# Substitutions at the interface of a CutA minibinder

The target is the divalent-cation tolerance protein CutA from Archaeoglobus fulgidus.

Target sequence: MHNFIYITAPSLEEAERIAKRLLEKKLAACVNIFPIKSFFWWEGKIEAATEFAMIVKTRSEKFAEVRDEVKAMHSYTTPCICAIPIERGLKEFLDWIDETVE

Starting binder sequence: GPVYLSAEEAEQKGRRLAQQAAEELGITDPDIIRRIARRLRDKNAKLPVEEHEEFARIFIRNIERRLRETGDEESLRVLLR

A model of the two together, with the target as the first chain:
Amino acid sequence: MHNFIYITAPSLEEAERIAKRLLEKKLAACVNIFPIKSFFWWEGKIEAATEFAMIVKTRSEKFAEVRDEVKAMHSYTTPCICAIPIERGLKEFLDWIDETVE
Amino acid sequence: GPVYLSAEEAEQKGRRLAQQAAEELGITDPDIIRRIARRLRDKNAKLPVEEHEEFARIFIRNIERRLRETGDEESLRVLLR
């Protein structure tokens, strides 16, 4: 079973640091990073920020290790770290994830 | 193996780094400075010492960037959530 893990970060620099650590530890096969505009409730108001979304491509059983690694590095107290199951994928791509993630 | 600070050492380092950042960036609100110090303290306690400089550098740059984008230190409360 395979997951995307959706993570948001306040800057490209932080997102890249997190991505590099996950790849170095073989907890992820690939990480996509892209800019997003976020709107969210904070202290009774709707706030806006430019953030960076991350899609981590890995095996489903790696979620807890990815969560713990990201939480340790992340500058937010309560970061967004959510698993999104890959229902179907190209077999060769999924096999590559299995071969790459330890 | 990795070296960690005591809770007291992590707090002292966090306060020092937060004060330095406030001086460099022109942050004056004591509550915001306290929140910065608390975040650095928490990470200084959880991360091995060898990772402290990189975390602090990135975190302070995030703060600087937000200030530059908004012109308002109150906006930092969102970043410090």

All structures and outcomes here are computed predictions, untested by experiment.

## Trial 1

F55Y/I58K/F59T/R61Y alters helix 3 of the starting binder. Its F55 and F59 rest against target S75, I58 lies against target E13, E14 and R17, and R61 forms a salt bridge with target E13.

Predicted binding verdict: greatly worsened. The starting design remains the incumbent. The variant cannot be placed reliably on the target. Lost hydrophobic packing is a plausible cause, though no substitution is isolated.

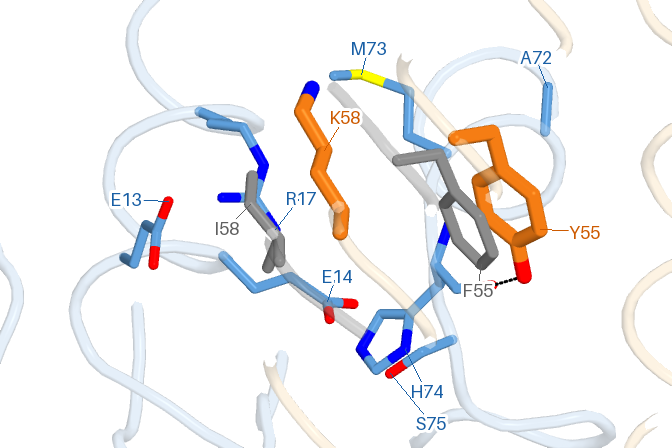
F55Y/I58K near target E13, E14, R17 and S75, with old side chains gray, new ones orange and target residues blue. In every panel, a dashed line is a polar contact in that particular model; only those that persist from model to model count as bonds in the text.

## Trial 2

I58H/N62Q/R65T/R66M changes the same helix. Alongside the packing of binder I58, N62 hydrogen-bonds to target S11 and E14, R65 grazes target S11 and E13, and R66 bonds to the target's A48 backbone.

On the matter of these substitutions, predicted binding suffers severely, and the incumbent stays. No dependable pose emerges. Glutamine's extra length could misplace the amide at position 62, but the other changes may matter as much.

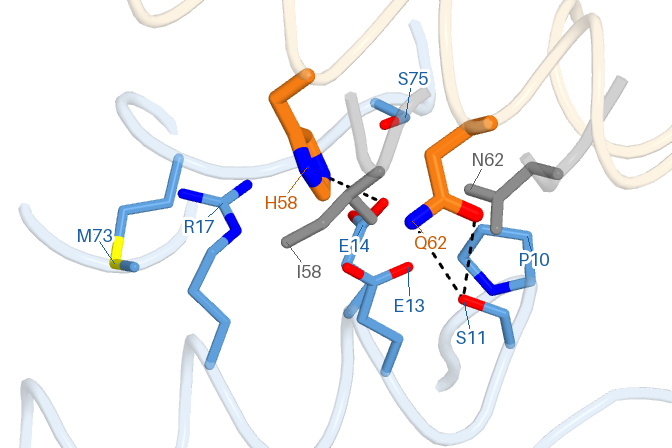
I58H/N62Q near target S11, E13, E14 and R17.

## Trial 3

K43S/R81Q replaces two basic residues. K43, in helix 2, hydrogen-bonds to the target backbone at K71, A72 and H74. Terminal R81 lies against target F40, W42 and Y76, pairs with target E51 and bonds backbone to backbone with target T77.

There is reason to expect that K43S/R81Q makes binding stronger, and it becomes the incumbent. S43 keeps a bond to the target's A72 backbone, while Q81 bonds to target T77 and T78. Binder N62 gains a bond to target S75, and F55 shifts to target M73. This rearrangement may offset the lost contacts, but neither substitution can be credited alone.

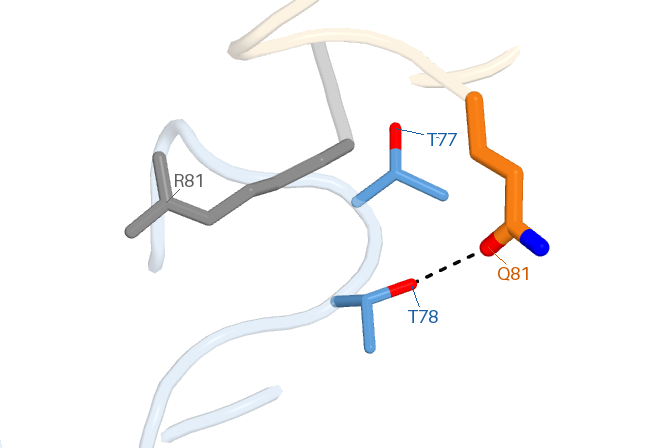
R81Q beside target T77 and T78, with the old binder laid onto the new pose.

## Trial 4

L80F/Q81R changes the binder's end, where L80 brushes target S75 and T77, and Q81 bonds to target T77 and T78.

L80F/Q81R — predicted call: no real difference. The incumbent stays. F80 makes only marginal contact, while R81 regains the target's aromatic patch and E51. Binder S43 and K46 lose their contacts with target A72, so gains and losses may cancel.

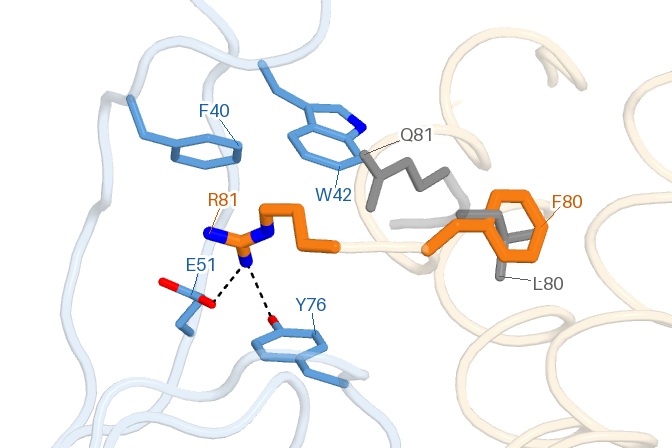
L80F/Q81R near target F40, W42, E51 and Y76, with the old binder superimposed on the new pose.

## Trial 5

R34E/Q81R reverses a helix 2 charge that has no lasting target contact and replaces the glutamine bonded to target T77 and T78.

For R34E/Q81R, the model expects binding to hold, and the incumbent is retained. E34 also lacks a partner, and this time R81 simply leans on target T77. The terminal arginine appears able to settle in several ways.

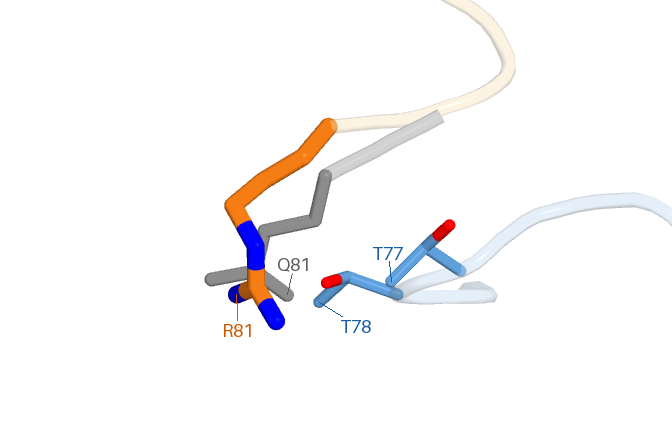
Q81R beside target T77 and T78.

## Trial 6

E51Q/N62F alters helix 3. Binder E51 forms salt bridges with target R17 and R21, while N62 touches target P10 and hydrogen-bonds to target S11, E14 and S75.

Predicted binding verdict on E51Q/N62F: much worsened, leaving the incumbent in place. The binder's position becomes uncertain. Glutamine lacks the charge for salt bridges, and a phenyl ring cannot replace an amide's hydrogen bonds, so either loss could be responsible.

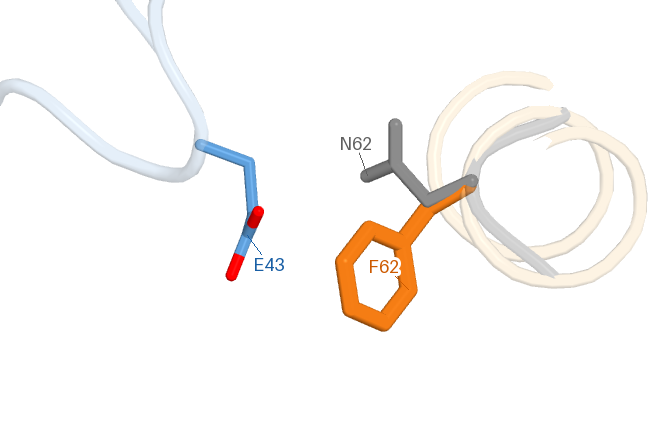
N62F with target E43, the old binder laid onto the new pose.

## Trial 7

E51T/N62H/V78W/L79E changes those same polar residues and two in helix 4. There V78 contacts target F40 and W42, and L79 meets target Y76 and shares a backbone hydrogen bond with target T77.

On the matter of this set, computed binding suffers heavily, and the incumbent stands. Without a trustworthy pose, the cause is unresolved. Added bulk and charge beside the target's aromatic residues may compound the polar losses.

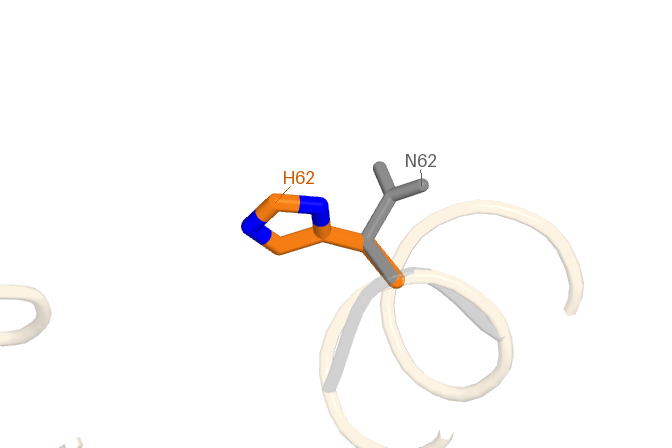
Close-up of N62H, with the old binder overlaid on the new pose.

## Trial 8

E54A/Q81R replaces helix 3's E54, which lies against target R17 in a salt bridge, and Q81, the partner of target T77 and T78.

There is reason to expect that E54A/Q81R makes binding neither stronger nor weaker, so the incumbent remains. A54 hardly reaches target R17, binder E51 also loses its bridge to that arginine, and R81 contacts target W42 and T78. The E54 salt bridge seems dispensable, unless R81 masks its loss.

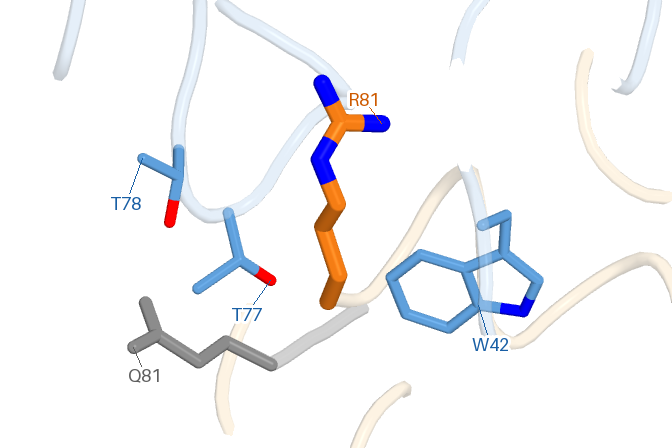
Q81R near target W42, T77 and T78.

## Trial 9

R15E/S43K/L80F/Q81R spans the binder. R15, in helix 1, has no persistent target contact, and S43 bonds to the target's A72 backbone. L80 skims target S75 and T77, and Q81 bonds to target T77 and T78.

R15E/S43K/L80F/Q81R — predicted call: slightly better. All four enter the incumbent. E15 has no steady partner and F80 only slight contact, but R81 recovers target F40, W42, Y76 and E51. K43 again bonds to the backbone of target K71, A72 and H74, at a helix end where exposed carbonyls suit a positive charge. Comparison with trial 4 suggests that R15E, S43K or both supply the small gain.

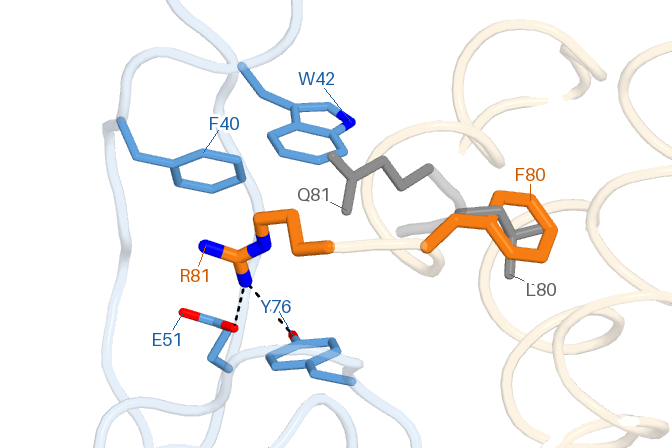
L80F/Q81R beside target F40, W42, E51 and Y76, with the old binder laid onto the new pose.

## Trial 10

R34E/E54P changes binder R34, which has no regular target partner, and E54, which pairs with target R17.

For R34E/E54P, the model expects binding to fall, and the incumbent is kept. P54 still touches target R17, but binder R57 loses its bridge to target E13 and approaches the like charge of R17. Binder R77 also loses its bridge to target E43. These electrostatic changes may explain the decline.

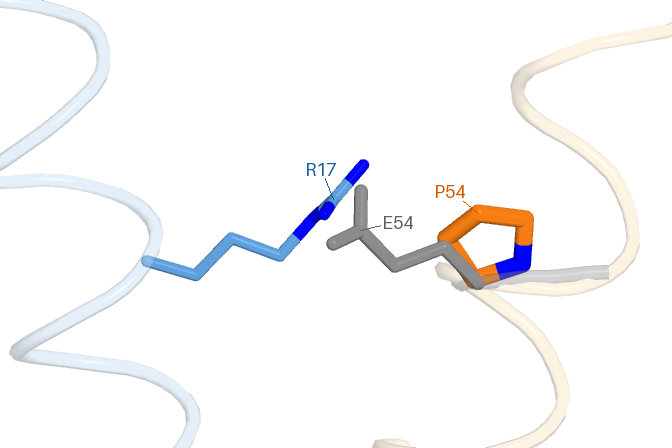
E54P beside target R17.

## Trial 11

K43V/E54D/I58H/N62S replaces the lysine at the target's helix end and three residues that together engage target S11, E13, E14 and R17.

Predicted binding verdict: sharply worsened, with the incumbent unchanged. V43 and D54 make no sustained contact, and S62 only grazes the target. H58 hydrogen-bonds to target R17 but lacks isoleucine's packing against target E13 and E14. The shortened side chains probably cannot maintain the polar network.

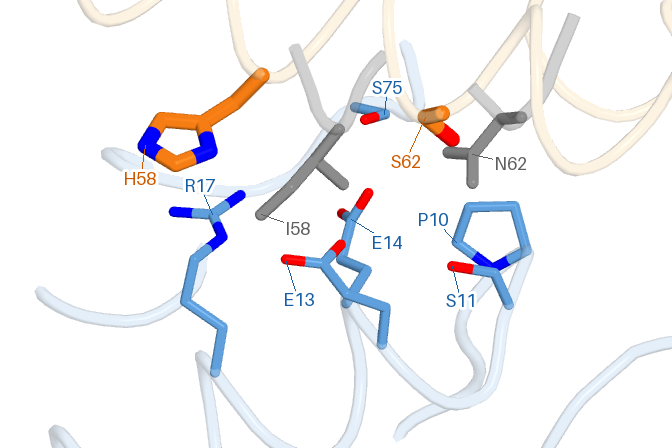
I58H/N62S near target S11, E13, E14, R17 and S75.

## Trial 12

F55E/I58K puts charges where binder F55 meets target M73 and S75, and I58 meets target E13, E14 and R17.

On the matter of F55E/I58K, modelled binding suffers greatly, and the incumbent stays. No reliable arrangement is found. Despite the nearby target glutamates, this part of helix 3 probably needs nonpolar surface, which can nestle against the carbon stems of charged side chains.

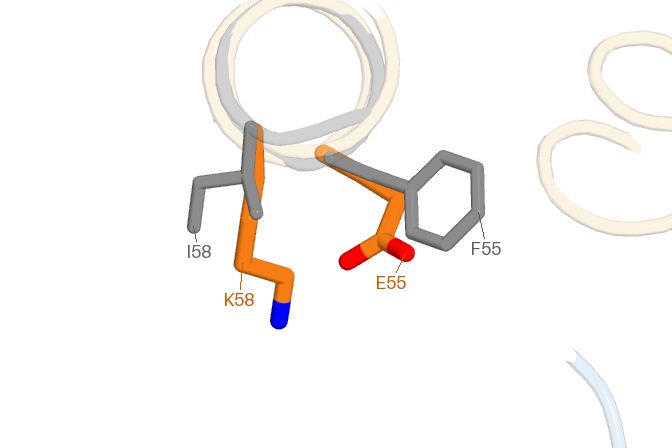
Close-up of F55E/I58K, with the old binder superimposed on the new pose.

## Trial 13

N44H/E54P changes helix 2's N44, which has no stable target contact, and E54, the partner of target R17.

There is reason to expect that N44H/E54P makes binding slightly stronger, and it becomes the incumbent. H44 finds no steady partner, and P54 only brushes target R17, which now pairs with binder E51. That bridge also appears in trial 10, so the contacts do not readily explain the gain. Proline's effect seems to depend on the accompanying substitution.

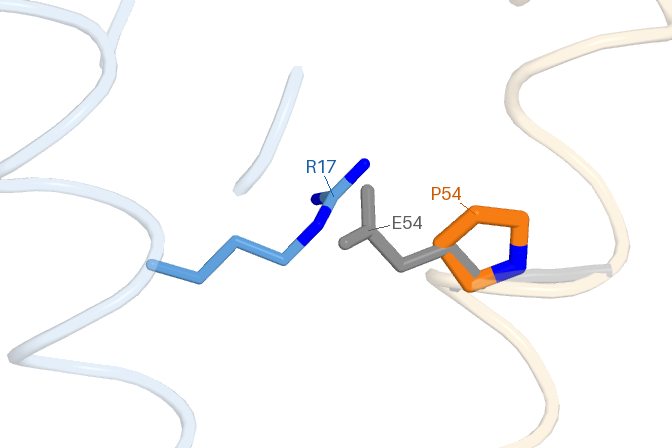
E54P next to target R17.

## Trial 14

K43D/R81K reverses the charge facing the backbone of target K71, A72 and H74, and replaces the arginine engaging target F40, W42, Y76 and E51.

K43D/R81K — predicted call: far worse. The incumbent stands, and the variant has no well-defined placement. Aspartate would likely repel backbone carbonyls, while lysine lacks the flat guanidinium group that suits aromatic rings.

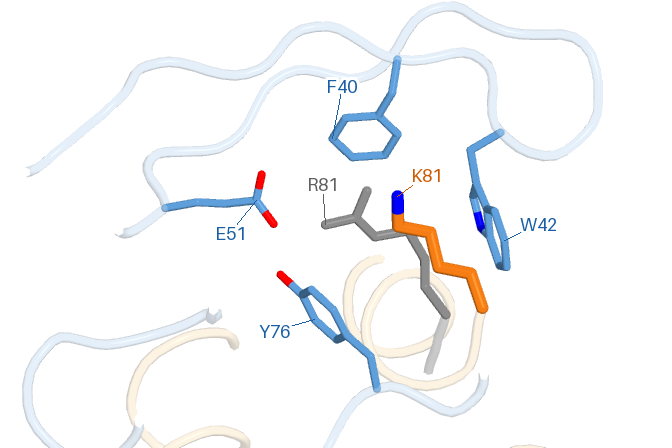
R81K near target F40, W42, E51 and Y76.

## Trial 15

F59S/F80L removes two rings: F59 sits against target S75, and F80 lightly touches target W42.

For F59S/F80L, the model expects binding to fall steeply, so neither is kept. S59 scarcely reaches target S75, and L80 has no steady contact. Bonds to the target backbone at A72 and A48 also disappear. Because earlier incumbents carry L80, losing the bulk of F59 is the likelier cause.

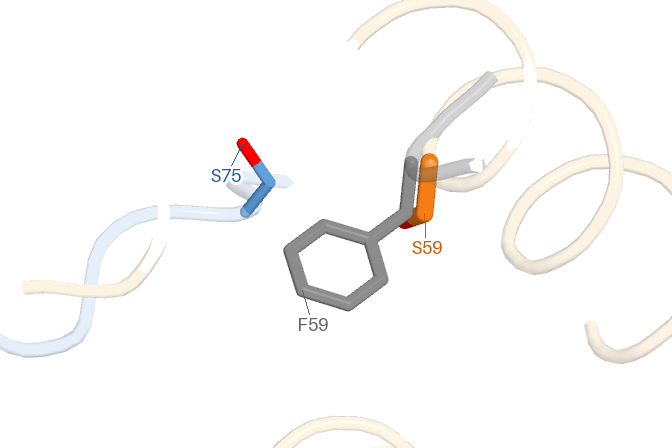
F59S beside target S75.

## Trial 16

R39N/E51W replaces helix 2's R39, which hydrogen-bonds to target T77 and the S75 backbone, and binder E51, which bridges target R17 and R21.

Predicted binding verdict on R39N/E51W: greatly worsened, and the incumbent remains. N39 keeps the bond to target S75 but loses T77, while W51 lies against target R21 and M73. The new packing apparently cannot repay the lost polar interactions.

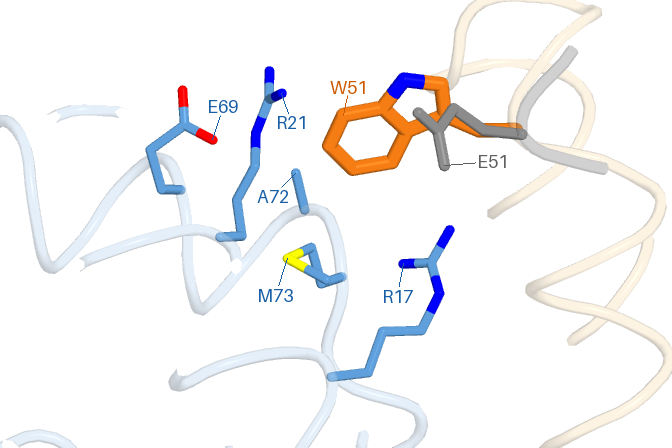
E51W near target R17, R21 and M73.

## Trial 17

K43Q/N62H replaces the lysine bonded to the backbone of target K71, A72 and H74, and the asparagine bonded to target S11 and E14.

On the matter of K43Q/N62H, predicted binding suffers badly, and the incumbent stays. The pose is too uncertain to interpret. Since uncharged serine is tolerated at position 43 in trial 3, a poor fit of histidine at 62 is the stronger suspect.

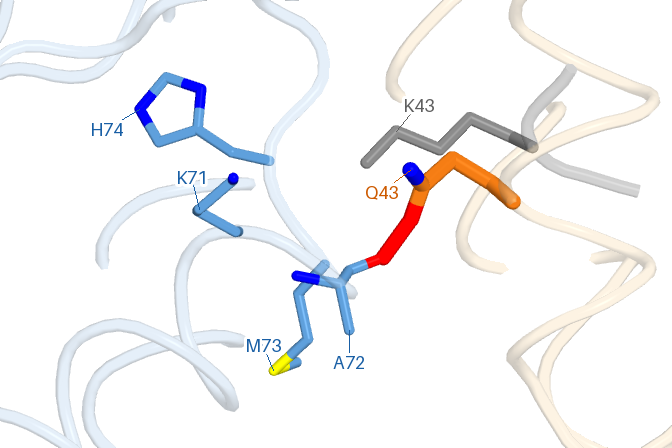
K43Q near target K71, A72, M73 and H74.

## What the predictions favor

The best design comes from trial 13: GPVYLSAEEAEQKGERLAQQAAEELGITDPDIIRRIARRLRDKHAKLPVEEHEPFARIFIRNIERRLRETGDEESLRVLFR

It carries R15E/N44H/E54P/L80F, with K43 and R81 restored. Its predicted binding is far better than the starting design's, with moderate confidence in the interface. The four new residues make little or no target contact, so direct interactions do not explain the size of the gain.

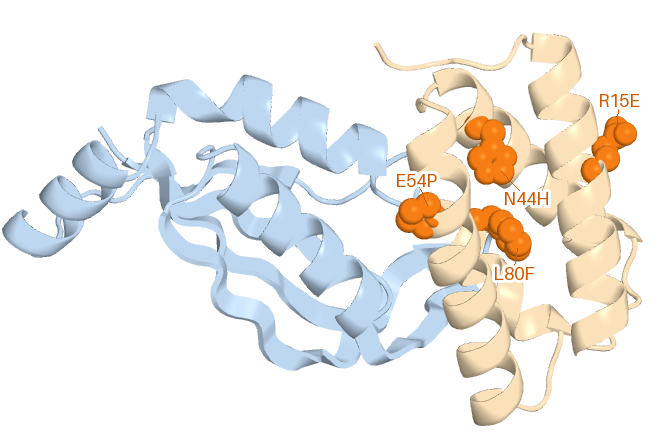
The final complex, with the target pale blue, the binder pale orange and side chains that differ from the start shown as orange spheres.

The predictions favor a hydrophobic face on binder helix 3, with F55 and F59 against target S75 and I58 against target E13, E14 and R17. Compact N62 flanks it, bonding to target S11 and E14, as does acidic binder E51, pairing with target R17 and R21. Long basic side chains suit the other sites: R39 and K43 at the target's helix end and following loop, and R81 at its aromatic patch and E51. Serine at 43 with glutamine at 81 is a workable alternative, and position 54 need not be acidic.

The predictions disfavor polar or charged replacements on the hydrophobic face, replacing N62, removing binder E51's charge, and an acid at position 43. Each appears only alongside other substitutions, so these cautions are best supported where the pattern recurs, as at binder positions 58 and 62.